# Substitutions in a minibinder against a lipocalin-like protein

An arginine on a target loop stood out in a site otherwise rich in methionine and alanine: three residues of the starting binder lay against it, and a fourth formed a salt bridge with it. The target was a lipocalin-like domain-containing protein from Pseudoxanthomonas suwonensis, and the binder was a three-helix design of 63 residues.

Target sequence: MKSRRSMMFVLLPLLSLAGGAQAATDACVVGTWEPVGNAATDWMQRNAPGMQVAIAQQQGTLEFRGDGSYAAGGSAEATATSASGMSATTRDAQFQAQGSWSTAGGRLTLRPSRESTSGTMKIQVPGGRTLEMPMPRGPAQVQDMQYACSGAELETRMAIRNATPIVQRYRRLR

Starting binder: MSELFKEIEEAIRDFSKDEREAVRLLEYLYLSYTNGDYTGSPDSELFIFVEAAKEIRRKFRES

This is the structural model for those sequences.
Amino acid sequence: MKSRRSMMFVLLPLLSLAGGAQAATDACVVGTWEPVGNAATDWMQRNAPGMQVAIAQQQGTLEFRGDGSYAAGGSAEATATSASGMSATTRDAQFQAQGSWSTAGGRLTLRPSRESTSGTMKIQVPGGRTLEMPMPRGPAQVQDMQYACSGAELETRMAIRNATPIVQRYRRLR
Amino acid sequence: MSELFKEIEEAIRDFSKDEREAVRLLEYLYLSYTNGDYTGSPDSELFIFVEAAKEIRRKFRES
């Protein structure tokens, strides 16, 4: 009864037979990644052309670990401006998430166990009024997206409603 | 997704023009800030944006 020494090959078929076993973790995905480009701005231009979003800076990392855990964190400074001249700008906006991940059939699933956001939104209304409020917070939710991984590059495609997907590209840091 | 935006629009139907515009700005800032992380679950997204819309309305009426 020594599953550790001779049962590695047998365990793979047993995981398949267990019915509830998770699919294998794609080794290409394991690593630390940083975003390339601005997926949210690209998506906005396709789906809301009358609204402008300008990203002044974006920083973040996405780490996938071989044990099936992940951690993500980042910050951004962005301004959204409407056709009426109202604008909103983020201040000290940061997010973090952690949880588990898995891959199956060209799909990447994230199951967050903890998410947090911080920072404020400053709204400038035509006519001089300025308002501040916290960035919204909500419960963690499962993300399921298509992905492609090729050593130095990771791409995810997240379906959004019935619009075109959000396509985020990453480069490997390690 | 058009269904999610329709539900948000209905929830803020009686908001003023400026209040509704601020909700739309929040929607797009939030998506850019989170890099779309919240767009995979309609129920969670609706909750987040409706609660944020209520906060926007409260801020407009307090100031």

Each candidate was built on, and compared with, the best design so far, called the parent. Structures and binding effects were computed rather than measured, and may be mistaken.

## Alanine 22 to valine

Once alanine 22 was changed to valine, the design became a far weaker binder in the prediction. Ala22, on the second helix, had rested against target Ile123. No reliable pose emerged for the variant, possibly because the branched side chain lacked room.

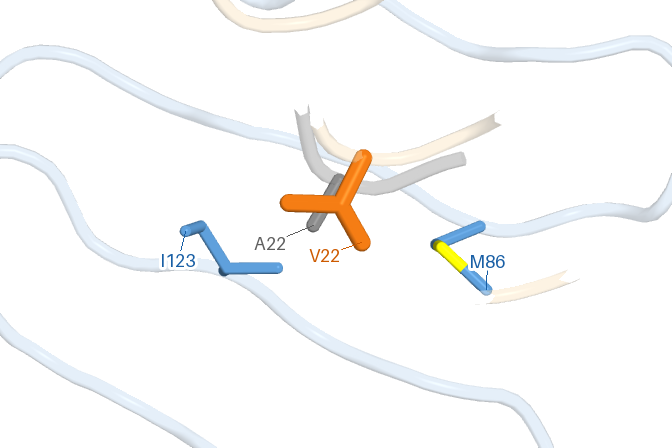
Alanine 22 to valine near target Met86 and Ile123, with the old side chain gray, the new one orange and target residues blue. The close-ups each come from a single predicted structure, whose polar contacts are dashed; a bond that most other predictions lack is treated as absent in the text.

## Methionine 1 to leucine, tyrosine 33 to histidine, lysine 59 to glutamate

With these substitutions, predicted binding came out weaker than for the parent. The smaller His33 still met target Ala93, Gln94 and Met135, but lost the tyrosine's contacts with target Phe95 and Thr117 and its hydrogen bonds to the target backbone. Position 1 moved from target Arg161 to Ile160, while position 59 stayed against target Leu131. No single cause was isolated.

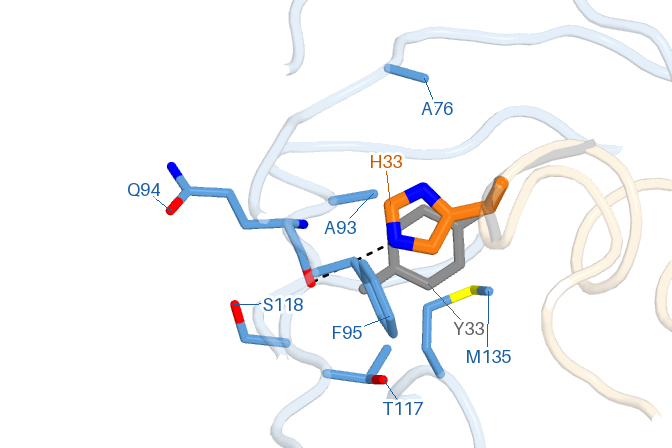
Tyrosine 33 to histidine near target Ala93, Gln94, Phe95 and Thr117.

## Glutamate 21 to phenylalanine, tyrosine 28 to arginine, isoleucine 48 to lysine, phenylalanine 60 to isoleucine

This candidate was predicted to associate far less readily than the parent, and its placement was uncertain. It removed the side chain that had hydrogen-bonded to target Ser82 and the ring beside target Val125 and Leu131. It also put charges where the parent met target Met44, Met51 and Pro136, plausibly a poor match for those nonpolar surfaces.

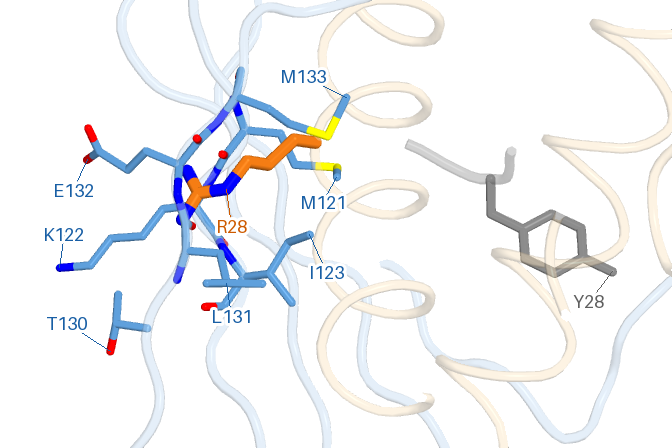
Tyrosine 28 to arginine, overlaid on the parent's pose, with target Met121, Ile123, Leu131 and Met133.

## Leucine 25 to methionine, leucine 29 to isoleucine, glutamate 55 to glycine

With these changes, the binder's modelled hold on the target loosened, and no dependable pose was found. Both leucines had lain across the target strands around Ala80 and Ala88, and Glu55 had touched target Met133. Altered packing or a helix destabilized by glycine could have contributed.

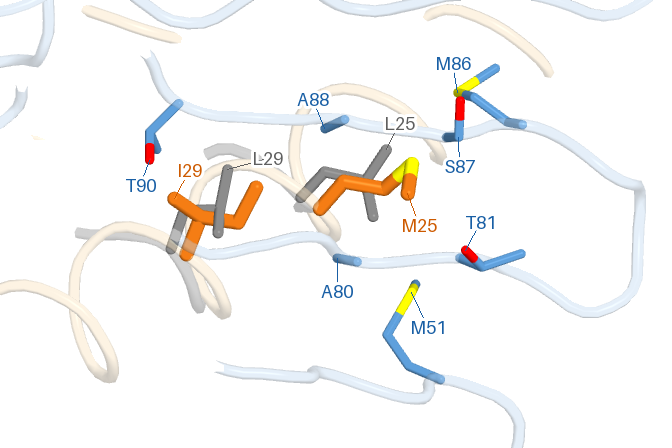
Leucine 25 to methionine and leucine 29 to isoleucine, with target Met51, Ala80, Met86 and Ala88.

## Aspartate 37 to asparagine, isoleucine 48 to valine, alanine 52 to leucine, glutamate 55 to asparagine

Evaluated together, these substitutions gave a far looser predicted binder than the parent. Three lay on the third helix, which had covered target Met133 and Pro136. Leu52 may have crowded that surface, but without a trustworthy pose the contacts offered no explanation.

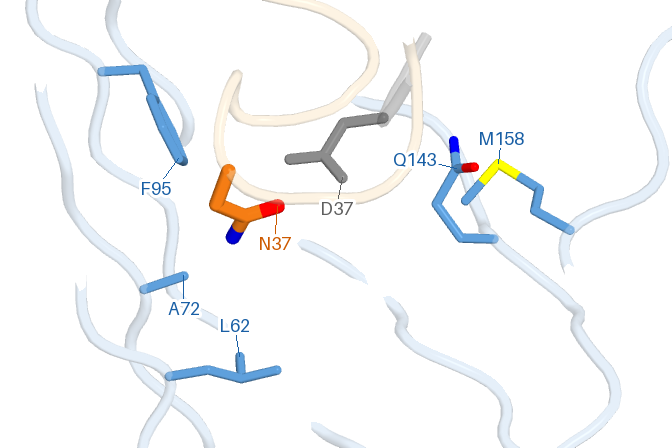
Aspartate 37 to asparagine, overlaid on the parent's pose, with target Phe95 and Gln143.

## Tyrosine 33 to alanine, tyrosine 38 to phenylalanine, alanine 52 to arginine, phenylalanine 60 to leucine

Once these were introduced, the design became a much weaker predicted binder and could not be placed reliably. Rings that had met target Phe95 and Val125 were removed, and a long charged side chain replaced an alanine near target Met133 and Pro136. Their separate costs were unknown.

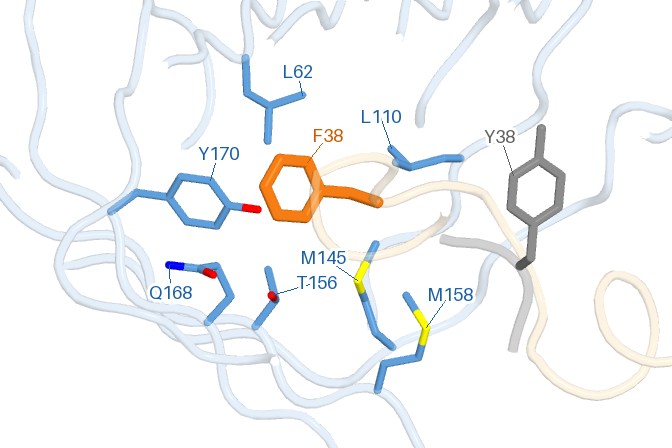
Tyrosine 38 to phenylalanine, overlaid on the parent's pose, with target Leu62, Met145 and Tyr170.

## Asparagine 35 to lysine

With asparagine 35 changed to lysine, computed binding came out weaker than for the parent. The amide had hydrogen-bonded to target Gln168, whereas lysine only grazed target Glu115 and Met158. Nearby contacts with target Phe95 and Gln143 also disappeared, suggesting that the longer side chain unsettled the end of the helix.

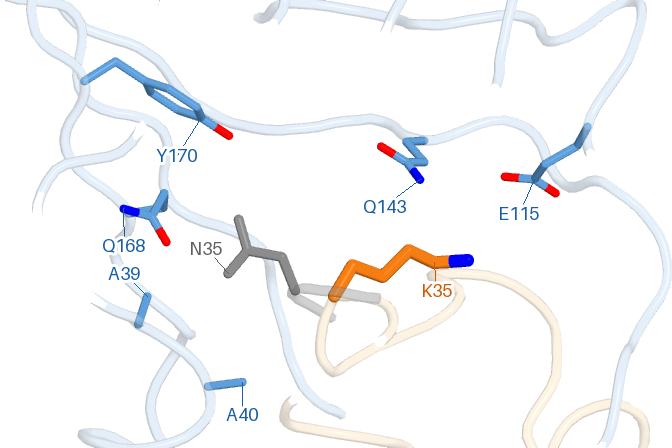
Asparagine 35 to lysine near target Glu115, Gln143 and Gln168.

## Methionine 1 to glutamate, tyrosine 28 to alanine, isoleucine 56 to methionine

This variant was expected to associate less readily than the parent. Ala28 kept target Met51 but no longer reached Met44 or Ala48. Position 1 left target Arg161, while position 56 remained on target Met133. The lost packing may have outweighed a new salt bridge from binder Glu7 to target Arg161.

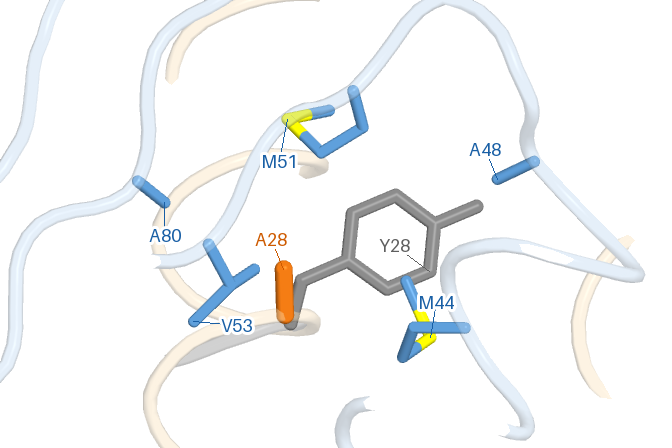
Tyrosine 28 to alanine near target Met44, Ala48 and Met51.

## Tyrosine 33 to valine, aspartate 37 to phenylalanine, tyrosine 38 to asparagine, serine 44 to aspartate

With these four substitutions, the predicted hold tightened, and the candidate became the parent. Phe37 exchanged a backbone hydrogen bond to target Gln143 for packing against target Pro35 and Phe95. Val33 gave up the tyrosine's broad contacts and sat on target Ala76 and Ala93. Asn38 made only glancing contact, and Asp44 stayed beside target Gln141. Burial of the new ring may have driven the gain, although it was not tested alone.

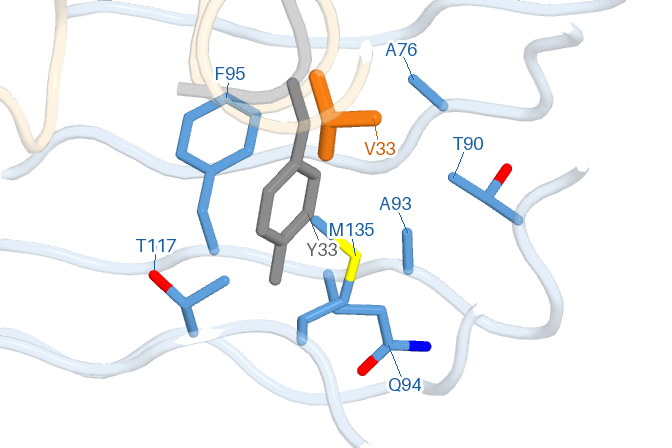
Tyrosine 33 to valine near target Ala76, Ala93 and Phe95.

## Leucine 25 to methionine

Leucine 25 to methionine, evaluated alone, gave a looser predicted binder than the parent. Methionine kept the leucine's partners and added target Ala88, but other binder residues lost contacts with target Met51, Glu132 and Gln143. The longer, more flexible side chain may have shifted the binder.

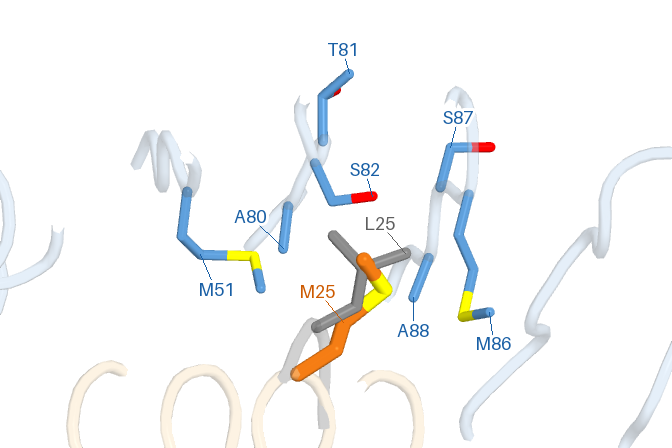
Leucine 25 to methionine near target Met51, Ala80, Met86 and Ala88.

## Asparagine 38 to aspartate

Once asparagine 38 was changed to aspartate, the design became a weaker binder in the model. Despite a new backbone hydrogen bond to target Gln143, the carboxylate lay close to target Glu115. Because the two binder side chains are similar in shape, charge repulsion was the likely cause.

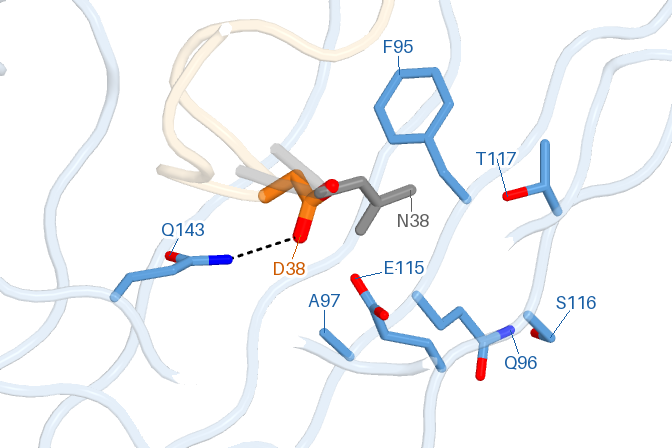
Asparagine 38 to aspartate near target Glu115 and Gln143.

## Tyrosine 28 to histidine

With tyrosine 28 changed to histidine, predicted binding came out stronger than for the parent, and the substitution was kept. The smaller ring still lay against target Met44 and Met51 and added a hydrogen bond to the backbone of target Ala48, apparently satisfying a polar group within a nonpolar patch. Elsewhere, binder Asp43 gained contacts with target Ile160 and Arg161.

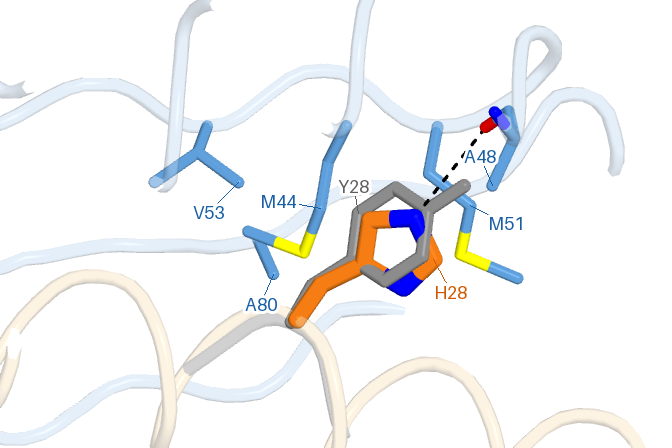
Tyrosine 28 to histidine near target Met44, Ala48 and Met51.

## Alanine 22 to leucine, tyrosine 30 to phenylalanine, isoleucine 48 to threonine, phenylalanine 60 to tryptophan

This candidate was computed to associate far less readily than the parent. All four new side chains touched the target, but a hydrogen bond to target Tyr170 and a salt bridge to target Arg161 were lost elsewhere. Leu22, against target Met86 and Ile123, may have displaced the helix, an inference consistent with the earlier valine result.

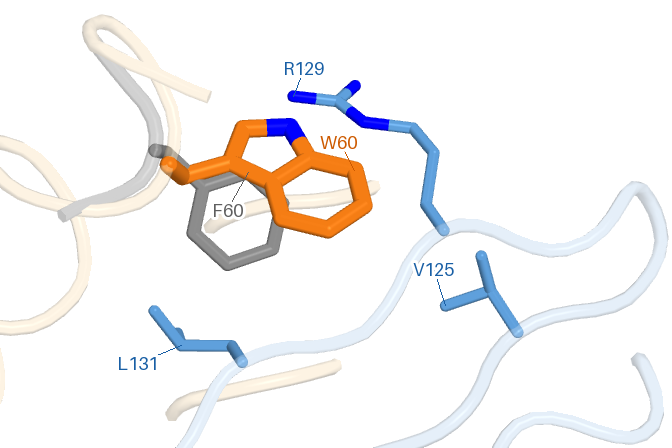
Phenylalanine 60 to tryptophan near target Val125, Arg129 and Leu131.

## Aspartate 18 to glutamate, threonine 39 to proline, isoleucine 48 to valine

With these substitutions, the modelled hold tightened, and all three were carried forward. Thr39 had scarcely met the target, whereas Pro39 settled against its nonpolar Leu62, Leu110 and Met145, perhaps also stiffening the binder loop. The longer Glu18 formed a salt bridge with target Arg129, and Val48 lay on target Pro136 and Arg137. Both the packing and the charge pair could have helped.

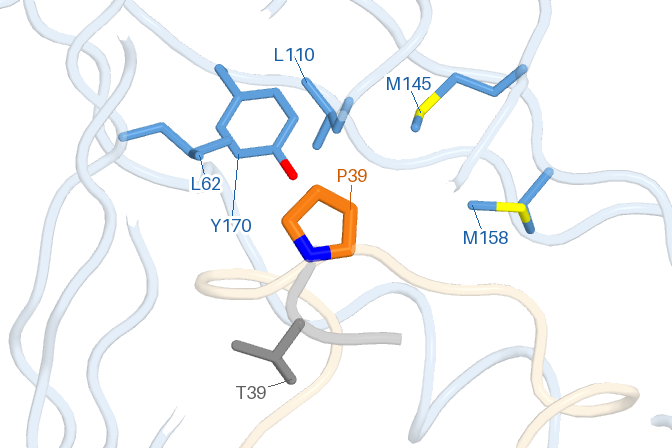
Threonine 39 to proline, with the parent overlaid on the new pose, near target Leu62, Leu110 and Met145.

## Leucine 26 to phenylalanine, threonine 34 to valine, glycine 36 to proline, valine 48 to leucine

Evaluated as a set, these gave a tighter predicted binder, which became the parent. Val34 rested on target Phe95, which threonine had only brushed. Pro36 added contact with target Pro35 while preserving the backbone hydrogen bond to target Tyr170. Positions 26 and 48 kept their partners. Fuller nonpolar coverage was a plausible shared explanation.

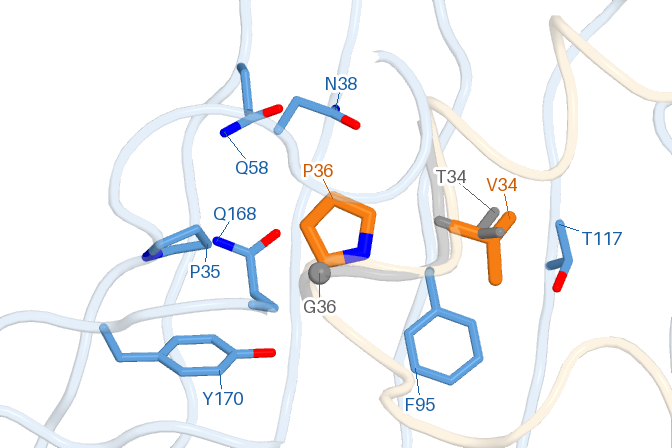
Glycine 36 to proline and threonine 34 to valine near target Pro35, Phe95 and Tyr170.

## Leucine 25 to alanine, asparagine 35 to glutamine, phenylalanine 60 to leucine

Once these were introduced, predicted binding was neither clearly tighter nor weaker, so the parent was retained. Ala25 touched only target Met51, and Leu60 lost target Val125. Gains may have compensated: Gln35 reached target Ile166, and binder Glu18 and Ala22 picked up target Val125 and Met86, respectively.

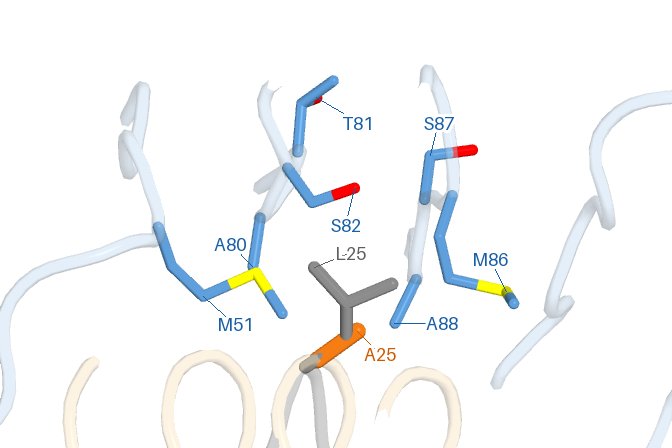
Leucine 25 to alanine near target Met51, Ala80 and Met86.

## Arginine 24 to phenylalanine, leucine 29 to phenylalanine, leucine 48 to aspartate

With these changes, computed binding came out far weaker than for the parent. Phe24 hardly reached target Met51, and Asp48 left target Pro136 and Arg137 for Pro139. Phe29 still contacted the target strands, but its bulk may have moved the helix, since binder His28 lost its hydrogen bond and Ala22 lost target Ile123.

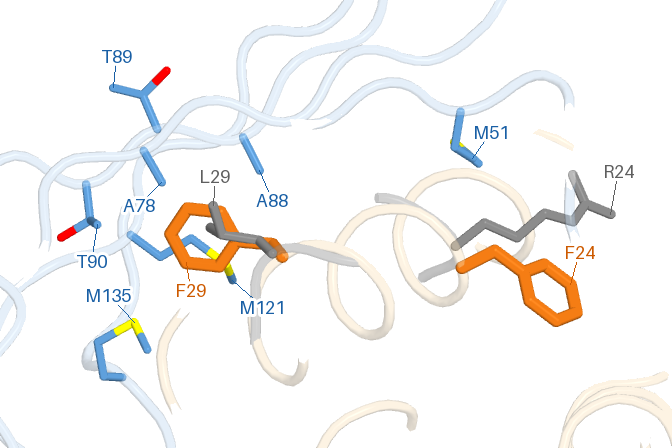
Leucine 29 to phenylalanine and arginine 24 to phenylalanine near target Met51, Ala88 and Met121.

## Asparagine 35 to glutamine

The asparagine 35 to glutamine variant was predicted to associate less readily than the parent. Gln35 kept target Ala40 and added Met158, but contacts with target Trp43 and Ala48 were lost elsewhere, including the hydrogen bond from binder His28. This suggested that the substitutions accompanying glutamine earlier had offset its cost.

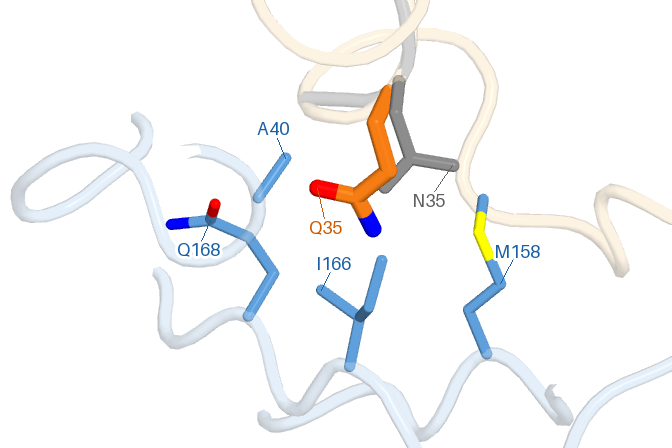
Asparagine 35 to glutamine near target Ala40 and Met158.

## Glutamate 3 to histidine, leucine 25 to threonine, tyrosine 30 to lysine, glutamate 45 to tyrosine

With these substitutions, the predicted hold loosened. His3 lost target Arg161, and Thr25 lost target Thr81, Ser82 and Met86. Lys30 gained a hydrogen bond to the backbone of target Pro136, and Tyr45 met target Met158, but these additions apparently did not compensate.

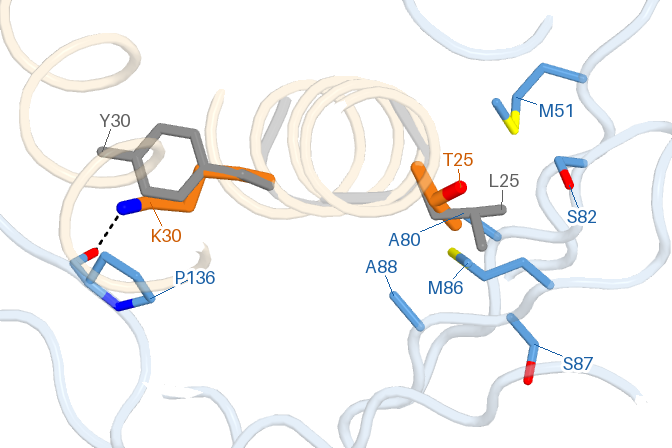
Leucine 25 to threonine and tyrosine 30 to lysine near target Met51, Met86 and Pro136.

## The resulting design and the target's preferences

The best design was the candidate that introduced Phe26, Val34, Pro36 and Leu48. It had inherited Glu18, His28, Val33, Phe37, Asn38, Pro39 and Asp44, and was predicted to bind far better than the starting binder.

Final binder: MSELFKEIEEAIRDFSKEEREAVRLFEHLYLSVVNPFNPGSPDDELFLFVEAAKEIRRKFRES

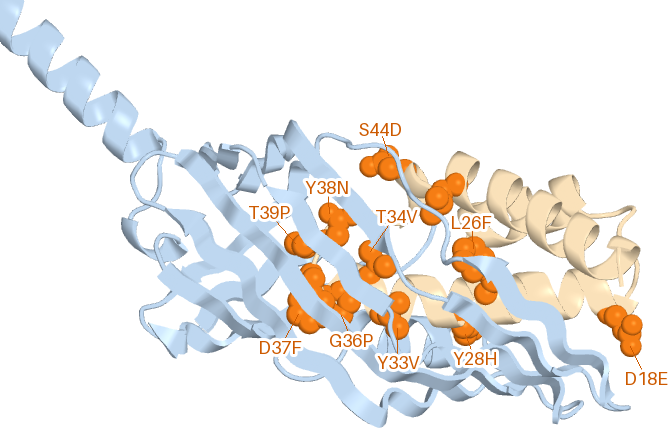
The final complex, with the target pale blue, the binder pale orange and side chains that differ from the start as orange spheres.

The predictions favored a nonpolar end to the binder's second helix and adjoining loop. Val33, Val34, Pro36 and Phe37 covered the region around target Pro35, Ala93 and Phe95, while Pro39 reached target Leu62, Leu110 and Met145. These residues arrived in groups, so their individual worth remained uncertain. Binder Leu25, Phe26, Leu29, Leu48 and Phe60 supplied further hydrophobic packing, although smaller residues at 25 and 60 were tolerated in one combination.

Among polar interactions, the predictions favored histidine at binder position 28, which both packed and hydrogen-bonded. The best design also paired acidic Glu7 and Asp43 with target Arg161, and Glu18 with target Arg129. Single substitutions argued against enlarging binder Ala22, lengthening Asn35, using methionine at 25 or placing a negative charge at 38 beside target Glu115. Combined substitutions argued, less directly, against polar or charged side chains at 48 and against replacing Leu29.